A lysine on one helix of the target, a DUF721 domain-containing protein from Nitrospinota, lies within reach of both helices of a 63-residue minibinder. Beside it runs a nonpolar patch edged by charged side chains. All structures and changes in binding described here are computed, and none has been measured.

Target sequence: MDKKLKKSSGRNWSEIRSVLFRSLPDEIFSKENQEEWLVYHWNLVVGKEISGVSSIDKMSRGILHVRVKGKEWVPVLDRLKMKIIQEINSRAGEQLLNGIVFKAVA

Starting binder, the initial running best: SLEELEERKEFTEELIEGFEGEEKSPESSKRMKRIYRTAIPIAKNFLRRVLEAIEREKRRLAQ

Predicted structure:
């Protein structure tokens, strides 16, 4: 159970990494914690309605891949994505994202 | 920087104006109007955060 990580998921990624990196190898925490952190902050940044129609697929080379239910959302989310990137990076305290790719599903 | 923040402000204002125009357009379907209505407050929240950042930076520079 990752209870101590649940409370820290309300913090930015840089803060979590700074605390844990001194004690443990970066690879053990970066993948799982980063994905959990991204899911949490994605939901906060885009709000309930968009969270209900989107899900994070993966992050690769600084590109966040997001699945979206309903192709009509894609052009609107594309126009929002630079601001979403800016907000997520601000919360992370670093340039975590370089881009977002939306893929319509179903 | 203050210049970078002012650029973000301008871009975000243009985004909001675009979404508001699309939401009011008779060419937008009922579903698209709902999507724009959802996006507008999100973009306005981005603008509010930029404005707060600009105000903080102006105070920092005045010291």
């Amino acid at each position: 159970m990752d209870k101590k990580l649940k409370k820290s998921s309300g913090r930015n990624w840089s803060e979590i990494r700074s605390v844990l990196f001194r004690s443990l190898p970066d690879e053990i925490f970066s993948k799982e914690n980063q994905e959990e952190w991204l899911v949490y902050h994605w939901n906060l940044v885009v709000g309930k309605e968009i969270s209900g129609v989107s899900s994070i697929d993966k992050m690769s080379r600084g590109i966040l891949h997001v699945r979206v239910k309903g192709k009509e959302w894609v052009p609107v989310l594309d126009r929002l994505k630079m601001k979403i990137i800016q907000e997520i990076n601000s919360r992370a305290g670093e340039q975590l994202l370089n881009g977002i790719v939306f893929k319509a599903v179903a | 920087s203050l210049e970078e923040l002012e650029e973000r402000k301008e871009f975000t204002e243009e985004l909001i104006e675009g979404f508001e125009g699309e939401e009011k357009s008779p060419e937008s379907s009922k579903r698209m109007k709902r999507i724009y209505r959802t996006a507008i407050p999100i973009a306005k929240n981005f603008l509010r955060r930029v404005l707060e950042a600009i105000e903080r930076e102006k105070r920092r520079l005045a010291q």

Design 1 combines the binder changes L15H and M32L. L15, in helix 1, rests against target R79, and M32, in helix 2, against target E72. According to the prediction, the pair makes the binder worse at holding the target, and it is dropped. The variant cannot be placed reliably on the target, so no contacts explain the loss or assign it to either change.

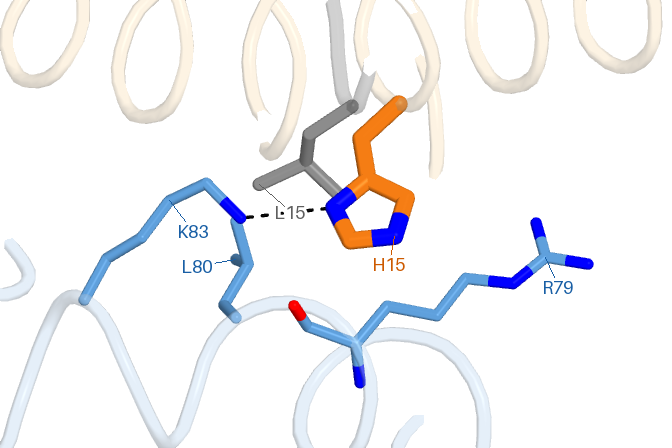
L15H is shown near target R79, L80 and K83, with the old side chain gray, the new one orange and target residues blue. Dashes in these pictures mark polar contacts in a single prediction; some don't hold up in repeat predictions, and the text doesn't count them.

Design 2 makes F11I and E22G in helix 1, where F11 lies against target K83 and E22 grazes target R79. The variant is predicted to bind about as strongly, and the starting binder stays. I11 only brushes K83, and G22 makes no lasting contact. Close packing by the ring at position 11 appears dispensable here, unless the changes offset each other.

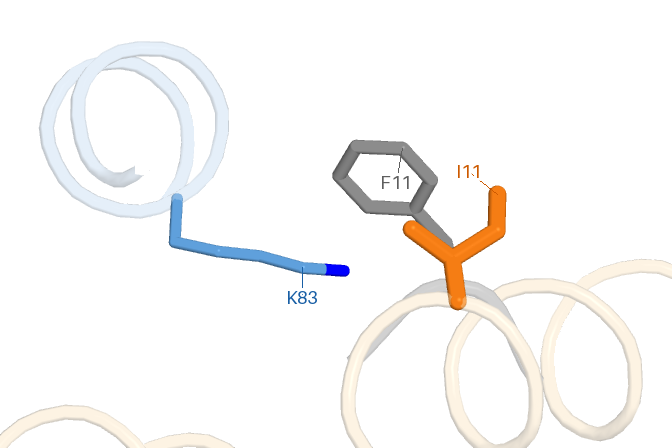
F11I is shown beside target K83.

Design 3 makes I42V and R49S in helix 2. I42 touches target V46 and I50, and R49 forms a salt bridge with target E87. Of the running best and this variant, the better predicted binder is the variant, by a wide margin, and both changes are kept. V42 retains the V46 contact, S49 hydrogen-bonds to E87, and binder F46 now reaches target L80. The smaller side chains may let the helix settle more closely, although neither can be credited alone.

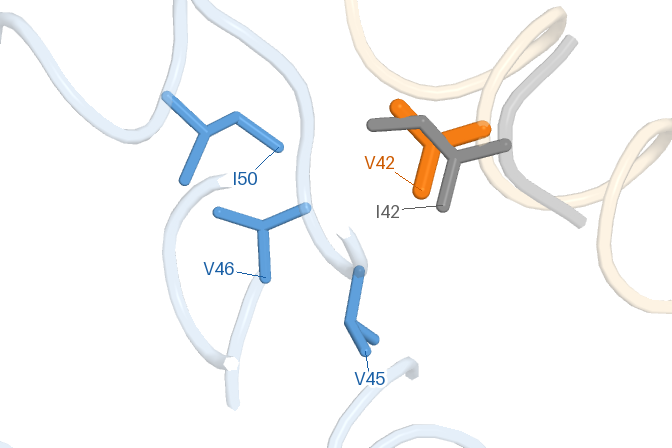
I42V is shown with target V45, V46 and I50.

Design 4 introduces R8Q in helix 1, replacing an arginine that leans on target Q86. The prediction is that R8Q makes the binder better at holding the target, and it is carried forward. Q8 only skims target K83 and Q86, and binder T12 loses its hydrogen bond to K83, so the contacts do not explain the gain. Removing a positive charge near K83 may relieve repulsion.

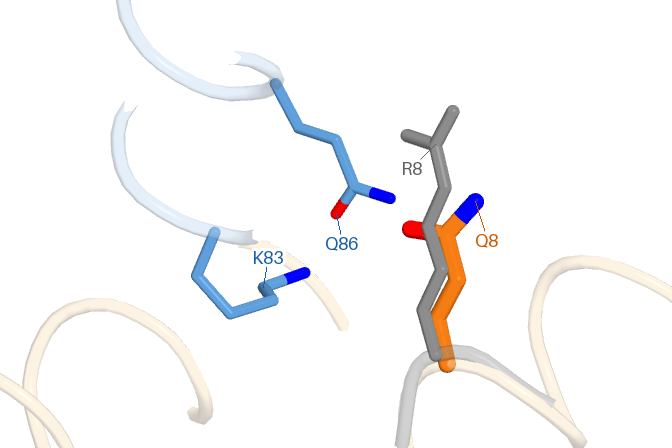
R8Q is shown with target K83 and Q86.

Design 5 pairs G21A in helix 1 with T38V in helix 2. G21 has no stable contact, while T38 sits against target E49, I50 and W73. The variant is expected to bind more strongly and becomes the running best. A21 stays clear of the target, and V38 keeps the same neighbors. A methyl in place of a hydroxyl plausibly suits I50 and W73, and alanine may steady helix 1, but the two effects are not separated.

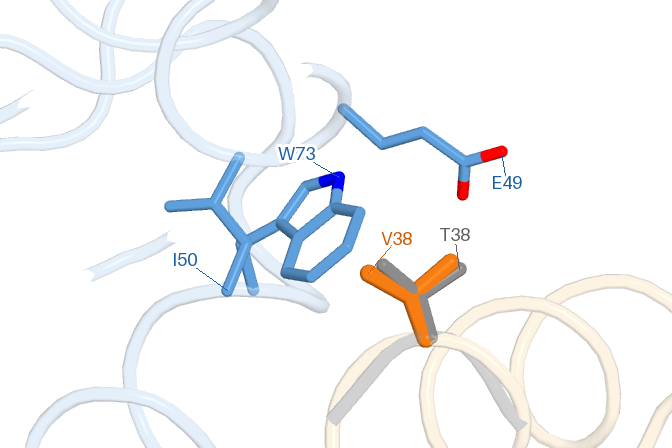
T38V is shown with target E49, I50 and W73.

Design 6 makes R34H in helix 2, where the arginine has no persistent target partner. Between the running best and the variant, the prediction favors neither, and the change is not adopted. H34 gains a hydrogen bond to target E49, which may add little because water competes for exposed polar groups.

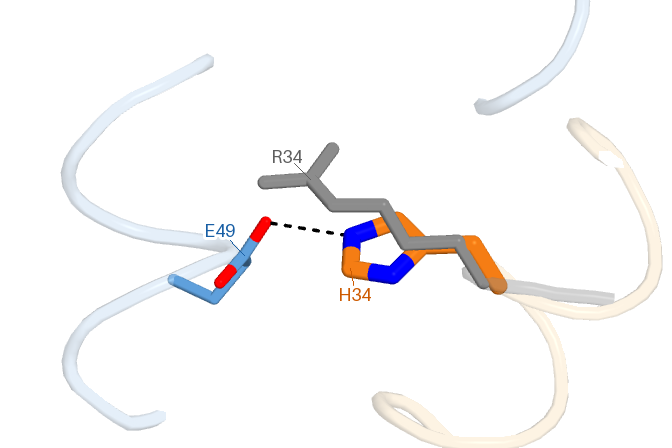
R34H is shown beside target E49.

Design 7 makes A43L in helix 2, at an alanine that just reaches target L80. According to the prediction, the binder becomes much worse at holding the target, so A43 stays. L43 presses against L80, while binder L15 loses target R79, F46 loses L80, and S49 loses its bond to target E87. New polar links, from binder T12 to target K83 and binder R34 to target E49, do not compensate. The larger side chain probably wedges its neighbors out of position.

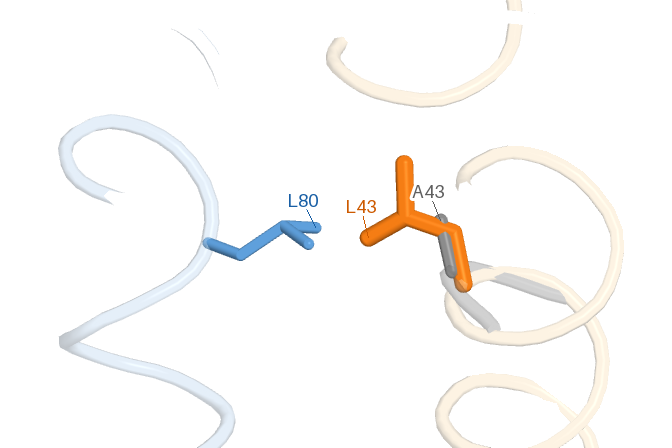
A43L is shown beside target L80.

Design 8 combines Q8G and I35F. In the running best, Q8 now hydrogen-bonds to target K83, and I35, in helix 2, nestles among target E72, W73 and V76. The variant is predicted to bind far less strongly and is discarded. No dependable bound arrangement emerges. The ring may be too bulky for its site, or glycine may loosen helix 1, but both explanations are conjecture.

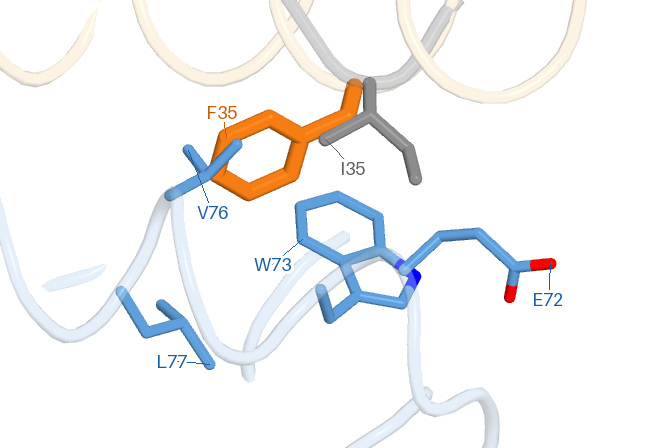
I35F is shown with target E72, W73, V76 and L77, with the variant laid onto the earlier design's pose.

Design 9 joins R34H to V50D in helix 2. R34 has no steady partner, and V50 lightly touches target K83. Of the two, the running best and the variant, the better computed binder is the variant, and both changes are retained. H34 lies against target E49 and hydrogen-bonds to it, D50 forms a salt bridge with K83, and binder T12 regains its bond to that lysine. Because R34H alone makes little difference on the same background, the new charge pair is the likely source of the gain.

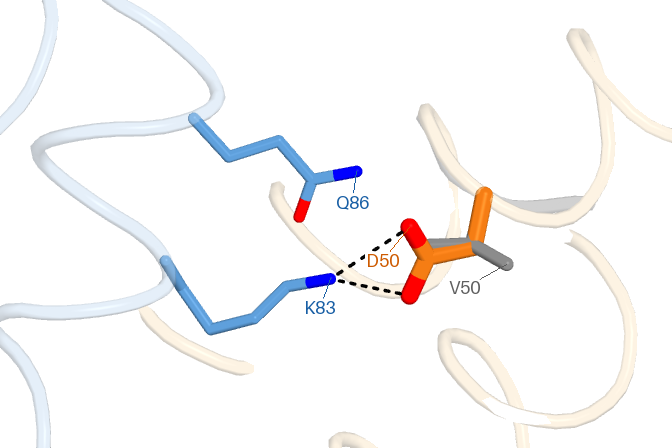
V50D is shown with target K83 and Q86.

Design 10 makes F46W in helix 2, where the phenylalanine is surrounded by target V45, L80, K83, I84 and E87. The calculation has this change weakening the binder's hold, and F46 stays. W46 keeps those neighbors and adds a hydrogen bond to the V45 backbone, but binder Q8 loses its bond to K83 and binder D50 comes close to the similarly charged E87. The larger ring seems to fit only by disturbing nearby polar pairings.

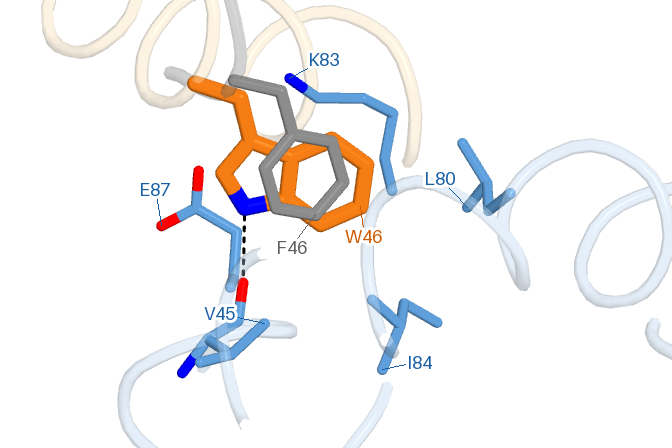
F46W is shown with target V45, L80, K83, I84 and E87.

Design 11 combines F19R in helix 1 with A39L in helix 2. F19 covers target V76, R79 and L80, while A39 scarcely meets V76 and L80. The variant is expected to bind less strongly and is set aside. L39 contacts V76 and L80 more fully, but R19 gives up the ring's packing and puts a positive charge near R79. Lost packing and repulsion are plausible causes, though crowding by L39 cannot be excluded.

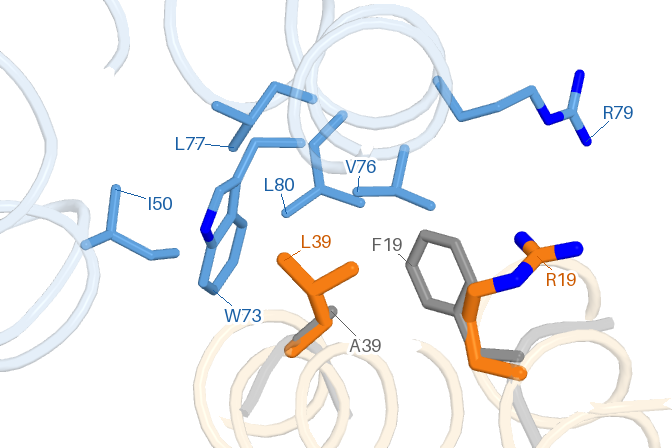
A39L and F19R are shown with target I50, W73, V76, L77, R79 and L80.

Design 12 makes V42R and F46W. V42 touches target V46, and F46 fills its site between target V45 and the K83 helix. The better predicted binder is the running best, which stands. R42 lies along target V46 and G47, both new side chains hydrogen-bond to the V45 backbone, and binder Q8 again loses its bond to K83. F46W alone is also unfavorable, so V42R offers no rescue, but its own effect is unclear.

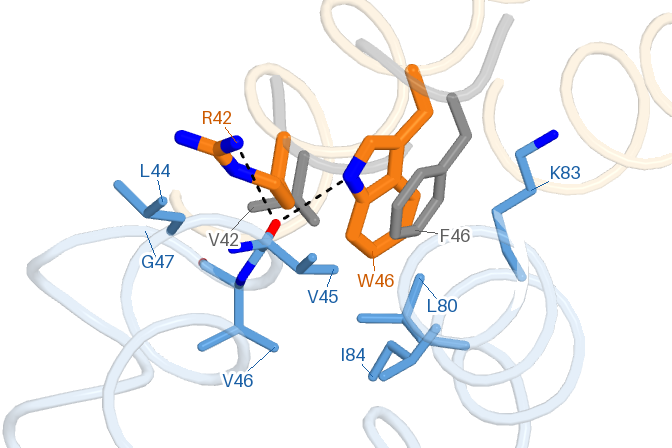
F46W and V42R are shown with target L44, V45, V46, G47, L80, K83 and I84.

Design 13 pairs L15F with D50L. L15 rests on target R79 and L80, and D50 makes the salt bridge to target K83. According to the prediction, these changes leave the binder much worse at holding the target, and neither is kept. F15 shifts to L80 and K83, and L50 hardly reaches the lysine. Binder Q8 and F11 lose their contacts with K83, and F46 loses L80. Both the missing charge and the added bulk could contribute.

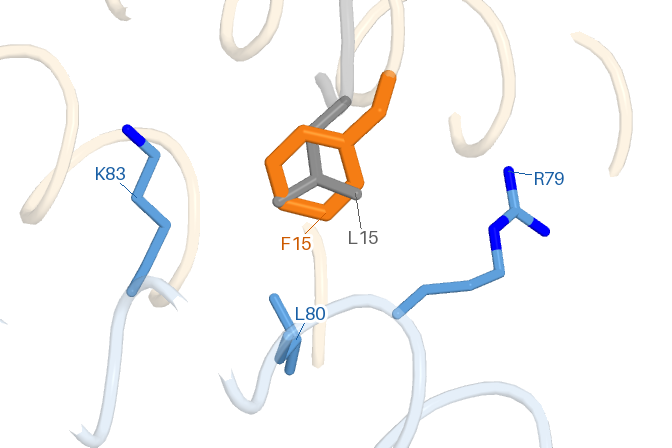
L15F is shown with target R79, L80 and K83.

Design 14 makes L15M and F46V, changing the leucine on target R79 and L80 and the ring amid target V45, L80, K83, I84 and E87. The variant is predicted to bind far less strongly and is dropped. M15 touches L80 and K83, and the new valine reaches only K83. Added contacts from binder Q8, V42 and D50, to target K83, L80 and Q86 respectively, apparently cannot make up for the vacated site, although L15M may share responsibility.

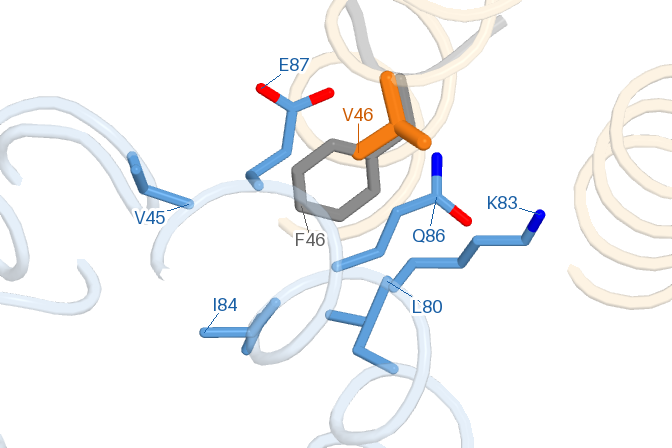
F46V is shown with target V45, L80, K83, I84, Q86 and E87.

Design 15 combines F11Y and H34N, at residues that lie against target K83 and hydrogen-bond to target E49, respectively. Neither the variant nor the running best is the clearly better binder in the prediction, so the running best stays. Y11 keeps K83 and adds target M82, while N34 loses touch with E49. Either both positions are tolerant or a gain and a loss cancel.

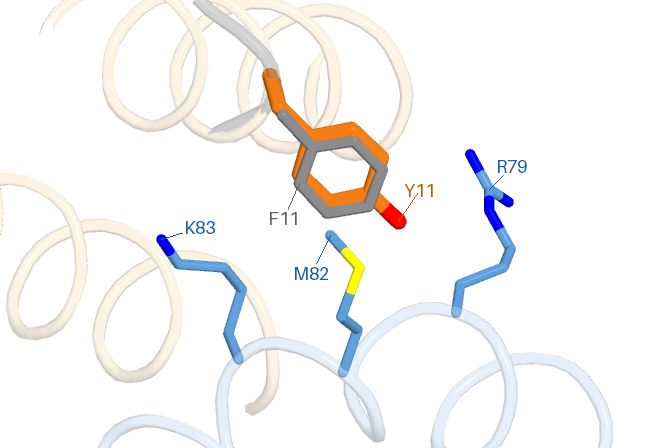
F11Y is shown with target R79, M82 and K83.

Design 16 makes L15M and F46I, again replacing the leucine on target R79 and L80 and the ring between target V45 and the K83 helix. The prediction makes this binder worse at holding the target, and it is not adopted. M15 meets L80 and K83, and I46 only K83. The loss is smaller than in design 14, which differs only at position 46, suggesting that isoleucine replaces more of the ring's bulk than valine does.

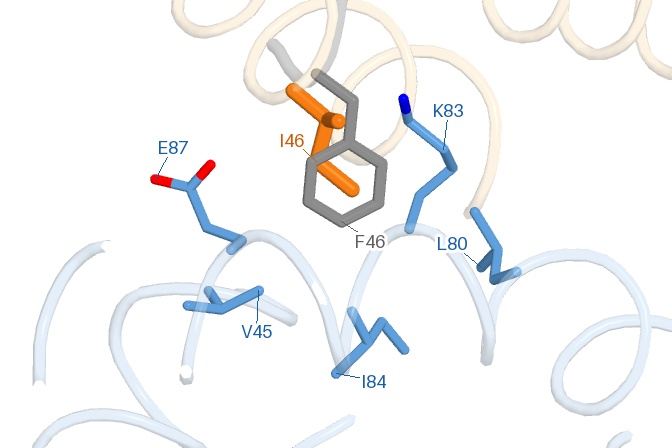
F46I is shown with target V45, L80, K83, I84 and E87.

The best overall is design 9, which carries R8Q, G21A, R34H, T38V, I42V, R49S and V50D. It is predicted to bind far better than the starting binder, and its interface is modelled with confidence.

Final sequence: SLEELEEQKEFTEELIEGFEAEEKSPESSKRMKHIYRVAIPVAKNFLRSDLEAIEREKRRLAQ

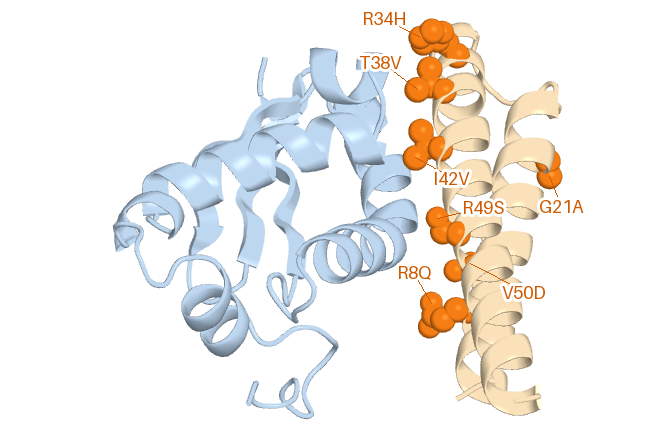
The final complex is shown with the target pale blue, the binder pale orange and side chains that differ from the start as orange spheres.

The predictions favor a closely fitted nonpolar core. Binder F46 sits among target V45, L80, K83, I84 and E87, and every variant with a larger or smaller residue there fares worse. Binder L15 and F19 cover target R79 and L80, and I35 meets target W73 and V76, though these positions are changed only in pairs. Compact side chains suit the middle of helix 2, with valine at 38 and 42 and alanine at 43.

Around target K83, the predictions favor an acidic partner at binder position 50 and neutral glutamine over arginine at 8, while positions 11 and 34 appear more permissive. They argue against leucine at 43, less certainly against a positive charge beside target R79, and against adding a contact at the cost of the packing and polar pairings around it.